The target is a DUF4003 family protein from Clostridium estertheticum.

Target sequence: MNQLVKEKLDRLIALFQEVSSKYNWEGSLTNHFTALTYTLNNREFDKEKIKDVRKYINQNTGIFSNYRGTSNIILSALLSSKYESPKHEFDRILDYDKKIRKAGYKNNMYLPIASYALLTSCSGEGMNTLRKIFLMIVNKN

Starting minibinder sequence: DEELKALTSYLKSIWMRYANEDDDDDDDDDDDDKSKKGKGSAVKSAFLKLFKMMSEELMEEMKEIVNQ

This is the structural model for those sequences.
């Protein structure tokens, strides 16, 4: 059948095994997510780059921030797999976070993900990831 | 296409496994309607939604390759 599709599937499975062997993180979902994002973005898995981004997020947020815990892991994997300058892109996530809150949306557990959705869809443009933001923020009722 | 079906099935099985995981039942025996553990559940729900969106993006990319 299509060799490229087979290679992508094999890479995803192998990468999950590699991530699971190298990270003692909570929950295998986080490891699958990391493998998925590196497979999707076709980037070599880099444990040290992820650790560096995780440290940066913690240094630039408060200890009670919605960017701690699971969100730290998720965003670190997303940014390190997709961008050449993950720390720069995290700064932009914080800028989107501020814009969303200024627009009247609650500061809740979904705000980091909504801010990431803006980054991926509009790269510094205005808030035009309307579909993704709507779906995530509407869960606030 | 068998490879596309295998990829779709793999991603779906991962999502279904975590969507069916019962992490918030461990504090359900006390009829407290306040969400004492809702923070953990809300984070997992957001994470599952993001995982699903990324899985769909990967499947769409692979469908484009198959359709060439």

Every structure and binding outcome here is a computational prediction, not a measurement.

## Trial 1: Tyr18→Leu

Tyr18, in the binder's first helix, hydrogen-bonds to target Ser28, His32 and the Leu29 backbone. Honestly, the Tyr18→Leu mutant looks like an improvement in the prediction. Leucine touches the same residues without hydrogen bonds, which suggests that a compact nonpolar fit matters more here. This design becomes the reference, the best so far, on which the next mutations are made.

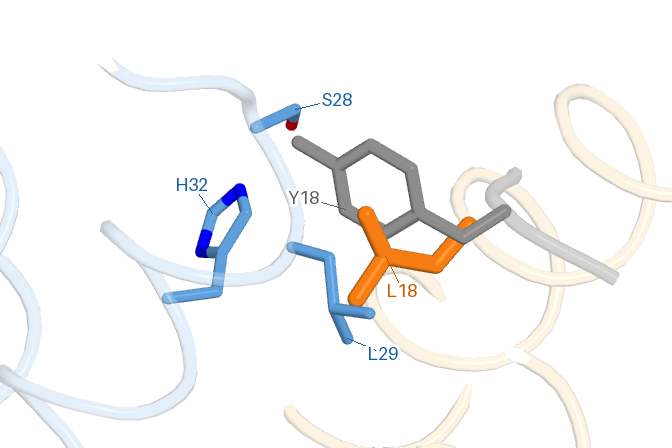
Tyr18→Leu beside target Ser28, Leu29 and His32, with the old side chain gray, the new one orange and target residues blue. In every panel, a dashed line is a polar contact in that particular model; only those that persist from model to model count as bonds in the text.

## Trial 2: Glu21→Leu and Ser55→Arg

Binder Glu21, in a loop, grazes target Ser28, while Ser55, in the second helix, brushes target Leu36. As far as predicted binding goes, the pair is highly detrimental and is dropped. No reliable binding arrangement emerges. Arginine may fit poorly beside nonpolar Leu36, but either mutation could be responsible.

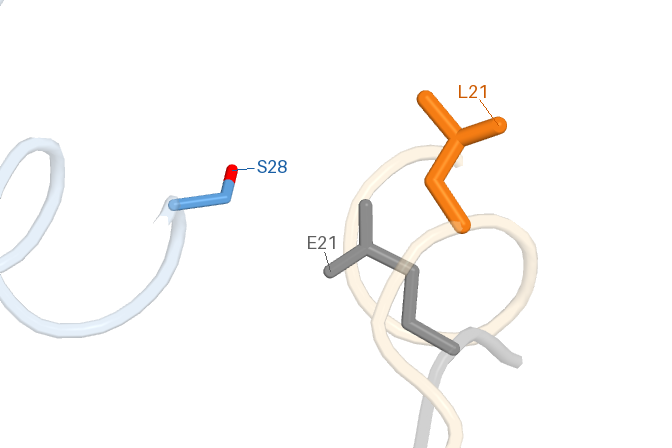
Glu21→Leu near target Ser28, overlaid on the reference pose.

## Trial 3: Glu2→Ile and Phe51→Arg

Binder Glu2 makes no lasting contact, whereas Phe51, in the second helix, rests against target His32, Phe33 and Leu36. Together, these mutations yield a far looser predicted binder, so the reference stands. The complex becomes uncertain, plausibly because a charge replaces a ring in a largely hydrophobic patch, though the two effects are not separated.

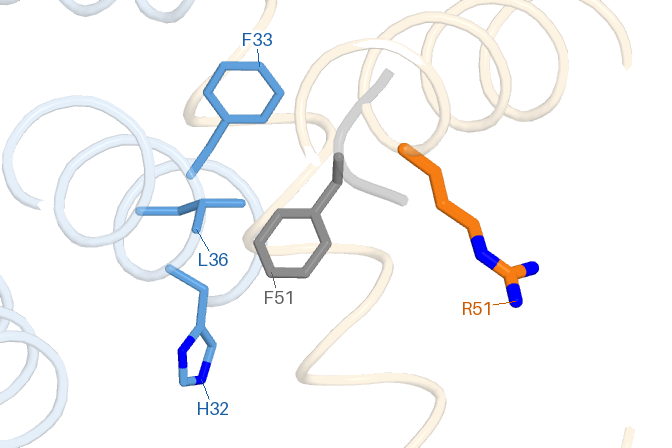
Phe51→Arg by target His32, Phe33 and Leu36, overlaid on the reference pose.

## Trial 4: Glu2→Pro

Glu2 opens the binder's first helix and has no steady partner on the target. The modelled Glu2→Pro mutant looks like an improvement and is kept. Proline makes no steady contact either, so the interface does not explain the gain. Its rigid ring may simply suit the start of a helix.

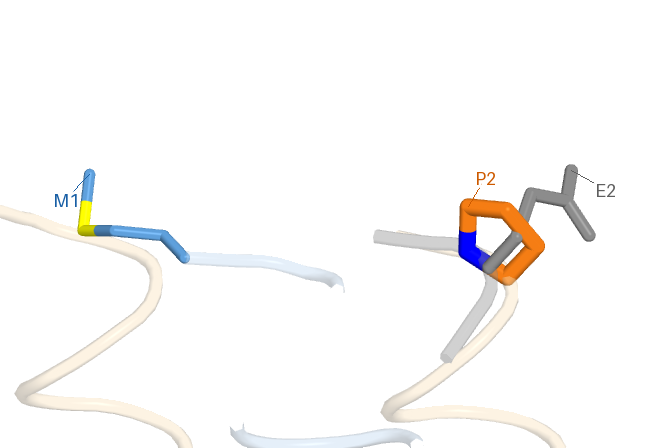
Glu2→Pro with target Met1.

## Trial 5: Ile14→Leu

Ile14, in the binder's first helix, leans on target His32. For predicted binding, Ile14→Leu is detrimental, and the reference keeps isoleucine. Leucine also touches His32, so the contacts leave the loss unexplained.

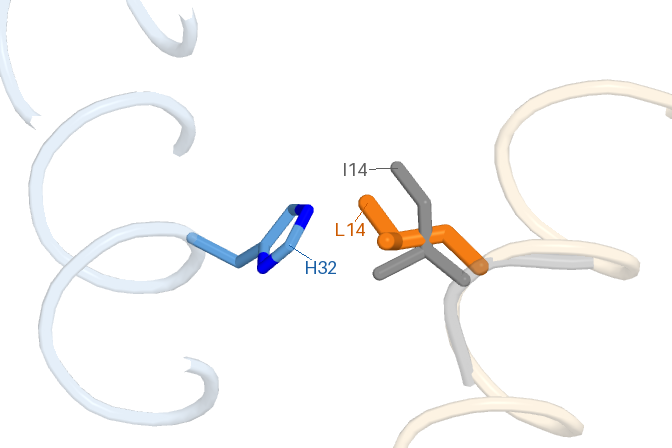
Ile14→Leu next to target His32.

## Trial 6: Val43→Glu and Leu50→Ile

In the binder's second helix, Val43 touches target Met109, and Leu50 meets target Phe33 and Ile133. These mutations yield a tighter predicted binder, which becomes the reference. Glu43 keeps Met109 and adds a hydrogen bond to target Thr70. Ile50 keeps Phe33 and trades Ile133 for target Ile74 and Ile113, while binder Phe47 gains target Leu29, Thr30 and Phe33. The polar bond, the repacking or both may help.

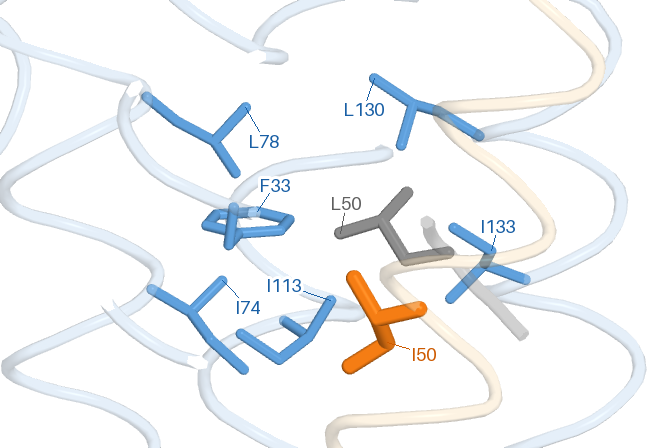
Leu50→Ile among target Phe33, Ile74, Ile113 and Ile133.

## Trial 7: Leu18→Tyr and Phe47→Met

Binder Leu18 touches target Ser28, Leu29 and His32. Phe47, in the second helix, spans target Leu29, Thr30, Phe33, Thr70, Ile73 and Ile74. The double mutant looks like a step backward in the prediction and is set aside. Methionine keeps the ring's partners, and tyrosine regains hydrogen bonds to Ser28 and the Leu29 backbone. Trial 1 makes tyrosine the likelier cause.

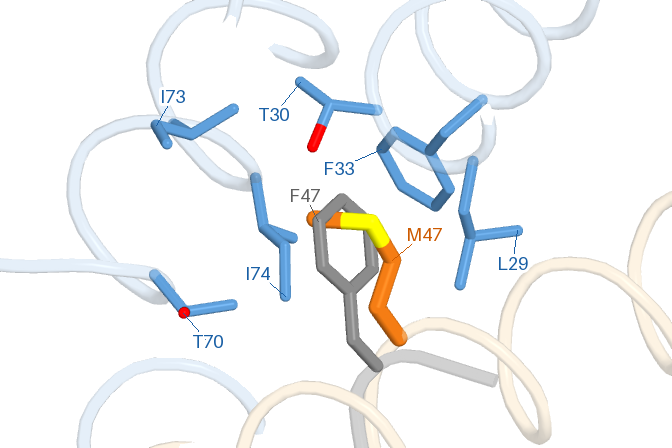
Phe47→Met amid target Leu29, Phe33, Ile73 and Ile74.

## Trial 8: Glu43→Thr and Leu58→Ile

Binder Glu43 hydrogen-bonds to target Thr70 and touches Met109. Farther along the second helix, Leu58 lies against target Lys8, Leu36 and Leu40. As far as computed binding goes, this pair is severely detrimental and is discarded. The binder cannot be placed with confidence. Both new residues branch close to the backbone, which can strain a helix, but neither is tested alone.

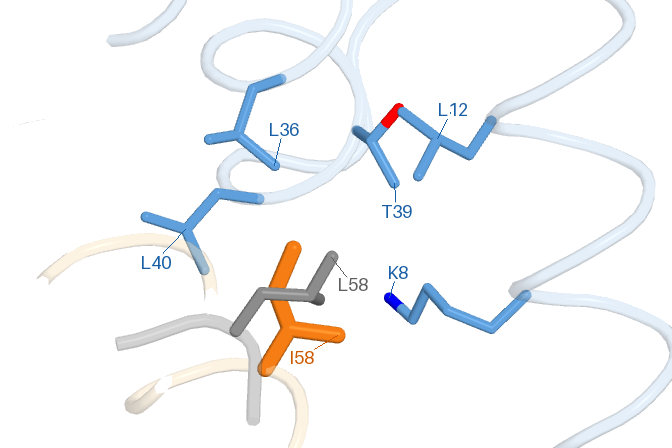
Leu58→Ile near target Lys8, Leu36 and Leu40.

## Trial 9: Glu57→Arg

Glu57, in the binder's second helix, touches target Leu40 and Met127 and hydrogen-bonds to Thr129. Glu57→Arg yields a binder predicted to be about equal to the reference, which stays. Arginine retains only Leu40, but binder Glu56 gains a salt bridge to target Lys132, perhaps offsetting the losses.

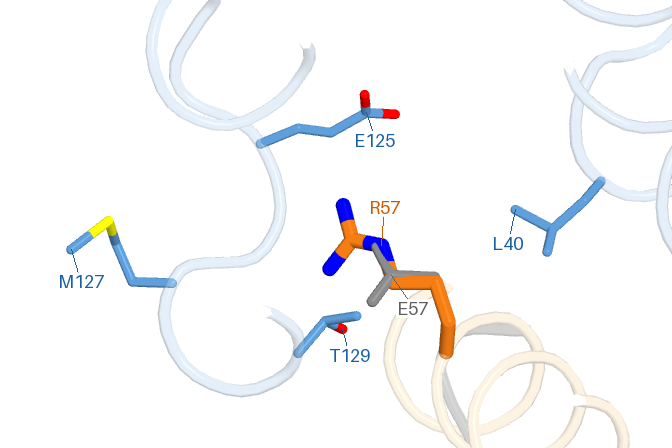
Glu57→Arg with target Leu40, Met127 and Thr129.

## Trial 10: Glu3→Met and Met53→Glu

Glu3, in the binder's first helix, meets target Asn2, Val5 and Lys6. Met53, in the second, meets target Thr129, Ile133 and Met136. Honestly, the modelled mutant looks like a large step backward, and it is dropped. No dependable complex is found. Glutamate may be unwelcome beside Ile133 and Met136, although losing Glu3 could also matter.

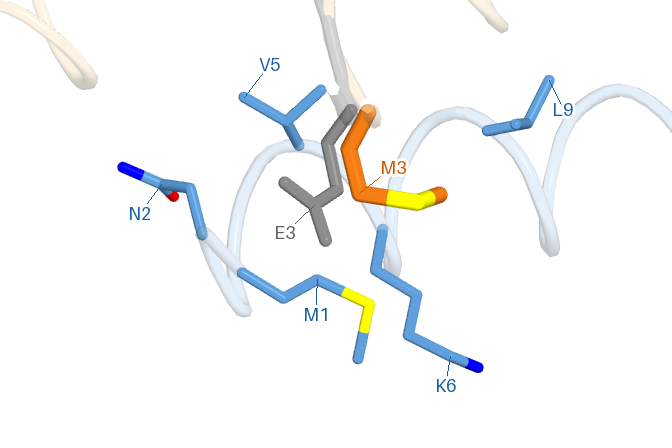
Glu3→Met beside target Asn2, Val5 and Lys6.

## Trial 11: Glu3→Leu and Tyr10→Arg

Binder Glu3 sits by target Asn2, Val5 and Lys6, while Tyr10, on the same helix, covers target Leu9, Leu12 and Ile13. For expected binding, the pair is strongly detrimental, and the reference holds. The binder's position becomes unclear. Arginine seems a poor cover for that hydrophobic patch, but its effect is not isolated.

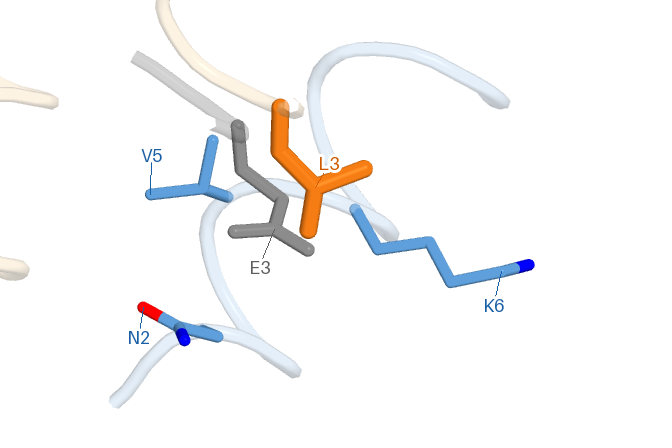
Glu3→Leu near target Asn2, Val5 and Lys6.

## Trial 12: Glu3→Ile and Leu7→Ile

Binder Glu3 touches target Asn2, Val5 and Lys6, and Leu7, a helical turn away, touches target Leu9. The two isoleucines yield a much looser predicted binder and are not kept. There is no trustworthy arrangement to inspect. Every hydrophobic replacement of Glu3 so far accompanies a large loss, hinting at a polar preference, but each comes with a second mutation.

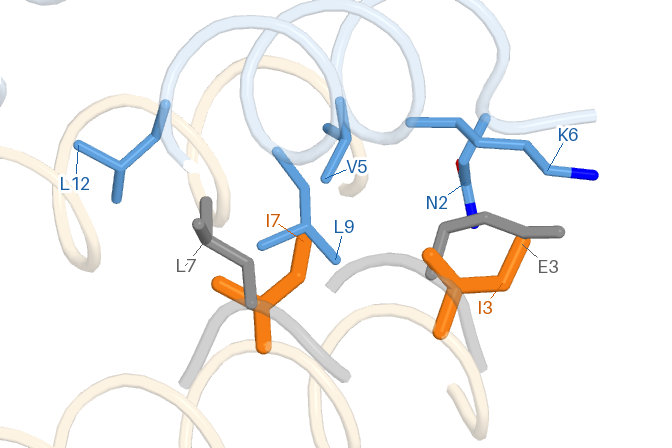
Glu3→Ile and Leu7→Ile with target Val5, Lys6 and Leu9.

## Trial 13: Ile14→Leu and Ala46→Met

Binder Ile14 contacts target His32, and Ala46, in the second helix, contacts only target Tyr110. This mutant looks like a predicted improvement, and both mutations enter the reference. Leu14 keeps His32, while Met46 stretches across target Thr70, Met109 and Tyr110. Methionine may fill space that alanine leaves empty. That fits the unfavorable result for Ile14→Leu on an earlier reference, though Ala46→Met is never tested alone.

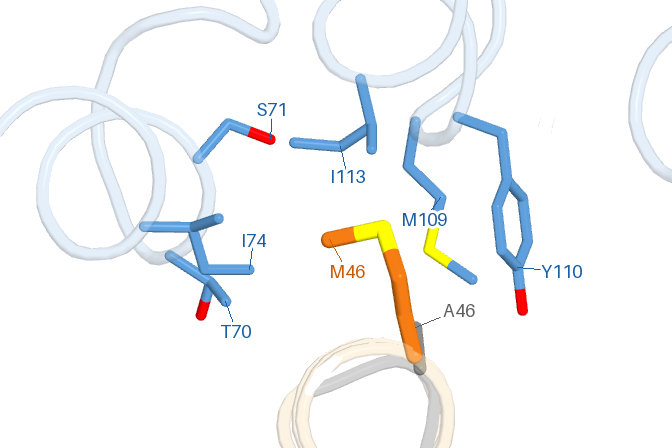
Ala46→Met against target Thr70, Met109 and Tyr110.

## Trial 14: Glu3→Asp

Binder Glu3 now rests on target Val5 and Lys6. As far as predicted binding goes, Glu3→Asp is neutral, so glutamate stays. Aspartate keeps Val5 and exchanges Lys6 for target Asn2. Side-chain length seems to matter little here when the acidic group remains.

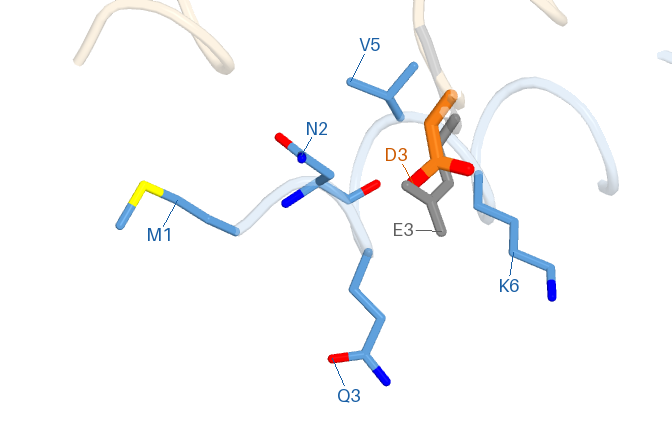
Glu3→Asp alongside target Asn2, Val5 and Lys6.

## Trial 15: Met53→Ile

Binder Met53 lies against target Thr129 and Ile133. Met53→Ile yields a binder computed to be roughly equivalent to the reference and is not adopted. Isoleucine keeps both partners, suggesting that another hydrophobic shape can do the same job.

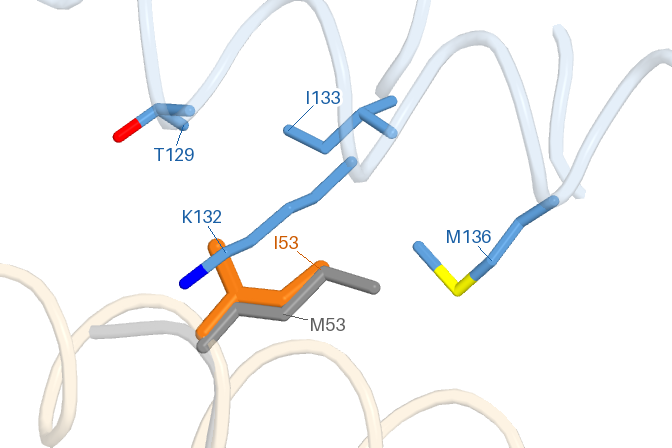
Met53→Ile by target Thr129 and Ile133.

## Trial 16: Leu18→Tyr and Met54→Leu

Binder Leu18 meets target Ser28, Leu29 and His32. Met54, in the second helix, nestles among target Phe33, Leu36, Leu40, Leu78 and Leu130. The modelled mutant looks like a step backward and is left behind. Tyr18 hydrogen-bonds to Ser28 and His32, while Leu54 loses Leu78 and Leu130 and gains target Met127. Earlier trials cast suspicion on tyrosine, despite its hydrogen bonds.

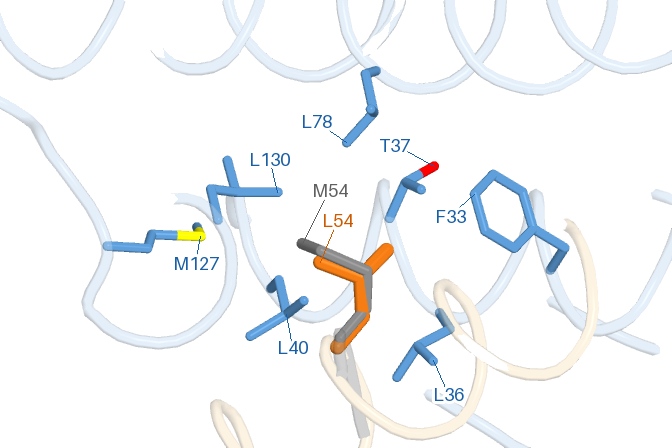
Met54→Leu among target Phe33, Leu36, Leu40 and Met127.

## Trial 17: Phe47→Met and Met54→Leu

Binder Phe47 and Met54 share target Phe33, with the former extending to Ile73 and Ile74 and the latter to Leu78 and Leu130. For computed binding, the pair is neutral, and the reference is unchanged. Met47 loses Ile73 and Leu54 loses Leu130, but most hydrophobic contact survives, which probably explains the tolerance. This also points toward tyrosine as the liability in trials 7 and 16.

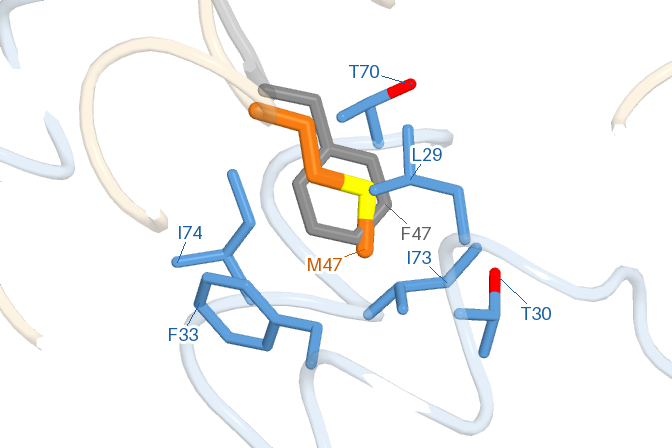
Phe47→Met with target Leu29, Phe33, Ile73 and Ile74.

## Trial 18: Glu3→Asp and Leu18→Tyr

Binder Glu3 touches target Val5 and Lys6, and Leu18 touches target Ser28, Leu29 and His32. These mutations yield a looser predicted binder and are dropped. Asp3 hydrogen-bonds to the target's Asn2 backbone, and Tyr18 to Ser28 and His32. Since Glu3→Asp alone is neutral, tyrosine is the probable cause. Its bonds may not repay the cost of fitting a larger ring and stripping water from its hydroxyl.

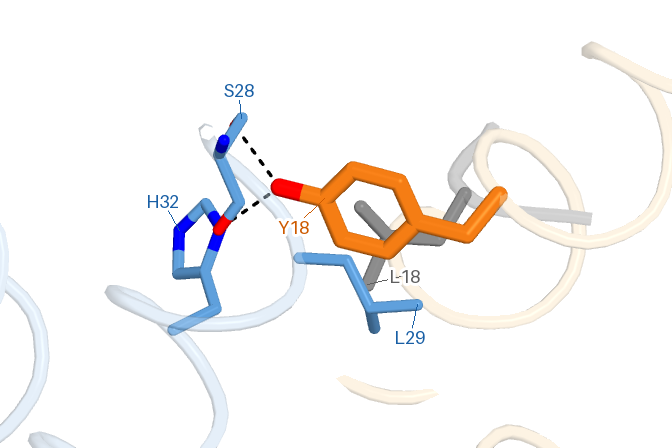
Leu18→Tyr beside target Ser28, Leu29 and His32.

## Trial 19: Leu48→Met and Met54→Leu

In the binder's second helix, Leu48 touches target Leu29, and Met54 meets target Phe33, Leu36, Leu40, Leu78 and Leu130. Honestly, this mutant looks like a wash in the prediction, so the reference remains. Met48 keeps Leu29, and Leu54 keeps Phe33, Leu36 and Leu40, apparently enough to preserve the fit.

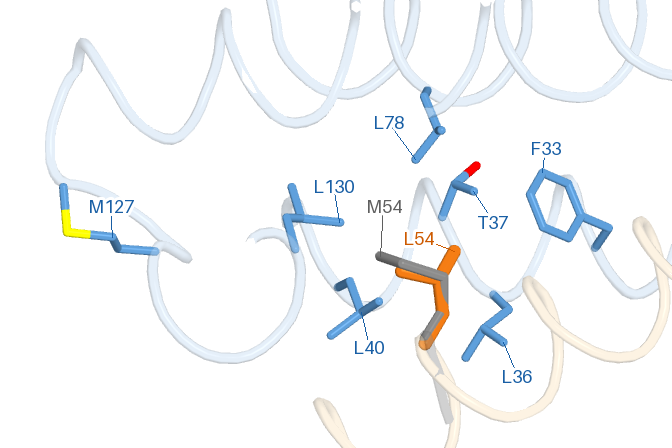
Met54→Leu near target Phe33, Leu36 and Leu40.

## What this target wants

The best design carries Glu2→Pro, Ile14→Leu, Tyr18→Leu, Val43→Glu, Ala46→Met and Leu50→Ile. It is predicted to bind far better than the starting design, with a confidently modelled interface.

Final sequence: DPELKALTSYLKSLWMRLANEDDDDDDDDDDDDKSKKGKGSAEKSMFLKIFKMMSEELMEEMKEIVNQ

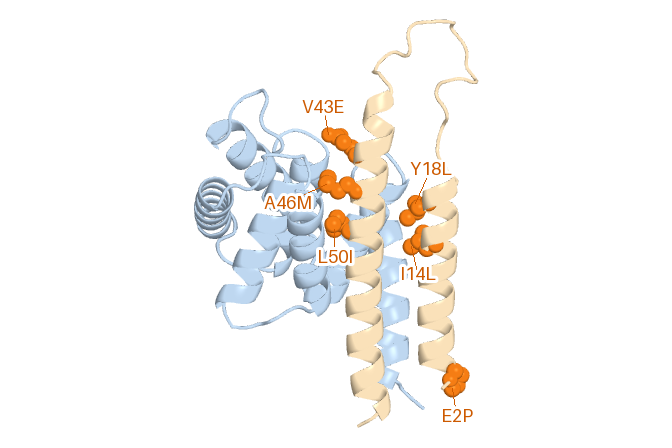
The final complex, with the target pale blue, the binder pale orange and the mutated side chains as orange spheres.

The predictions favor a broad hydrophobic face on the binder's second helix. Phe47, Ile50, Phe51 and Met54 surround target Phe33, and binder Leu58 extends that face over target Leu36 and Leu40. Positions 47, 48, 53 and 54 tolerate the hydrophobic swaps tried. Near target Thr70 and Met109, the favored designs place a hydrogen-bonding glutamate at 43 and a long nonpolar side chain at 46, though each arrives with another mutation.

On the first helix, binder Leu7 and Tyr10 cover the patch around target Leu9. The predictions favor proline at 2 and leucine over tyrosine at 18, and accept either acidic residue at 3. With less certainty, because the evidence comes from paired mutations, they argue against charges at 10, 51 and 53, hydrophobic residues at 3, and combining Leu21 with Arg55 or Thr43 with Ile58 in the binder.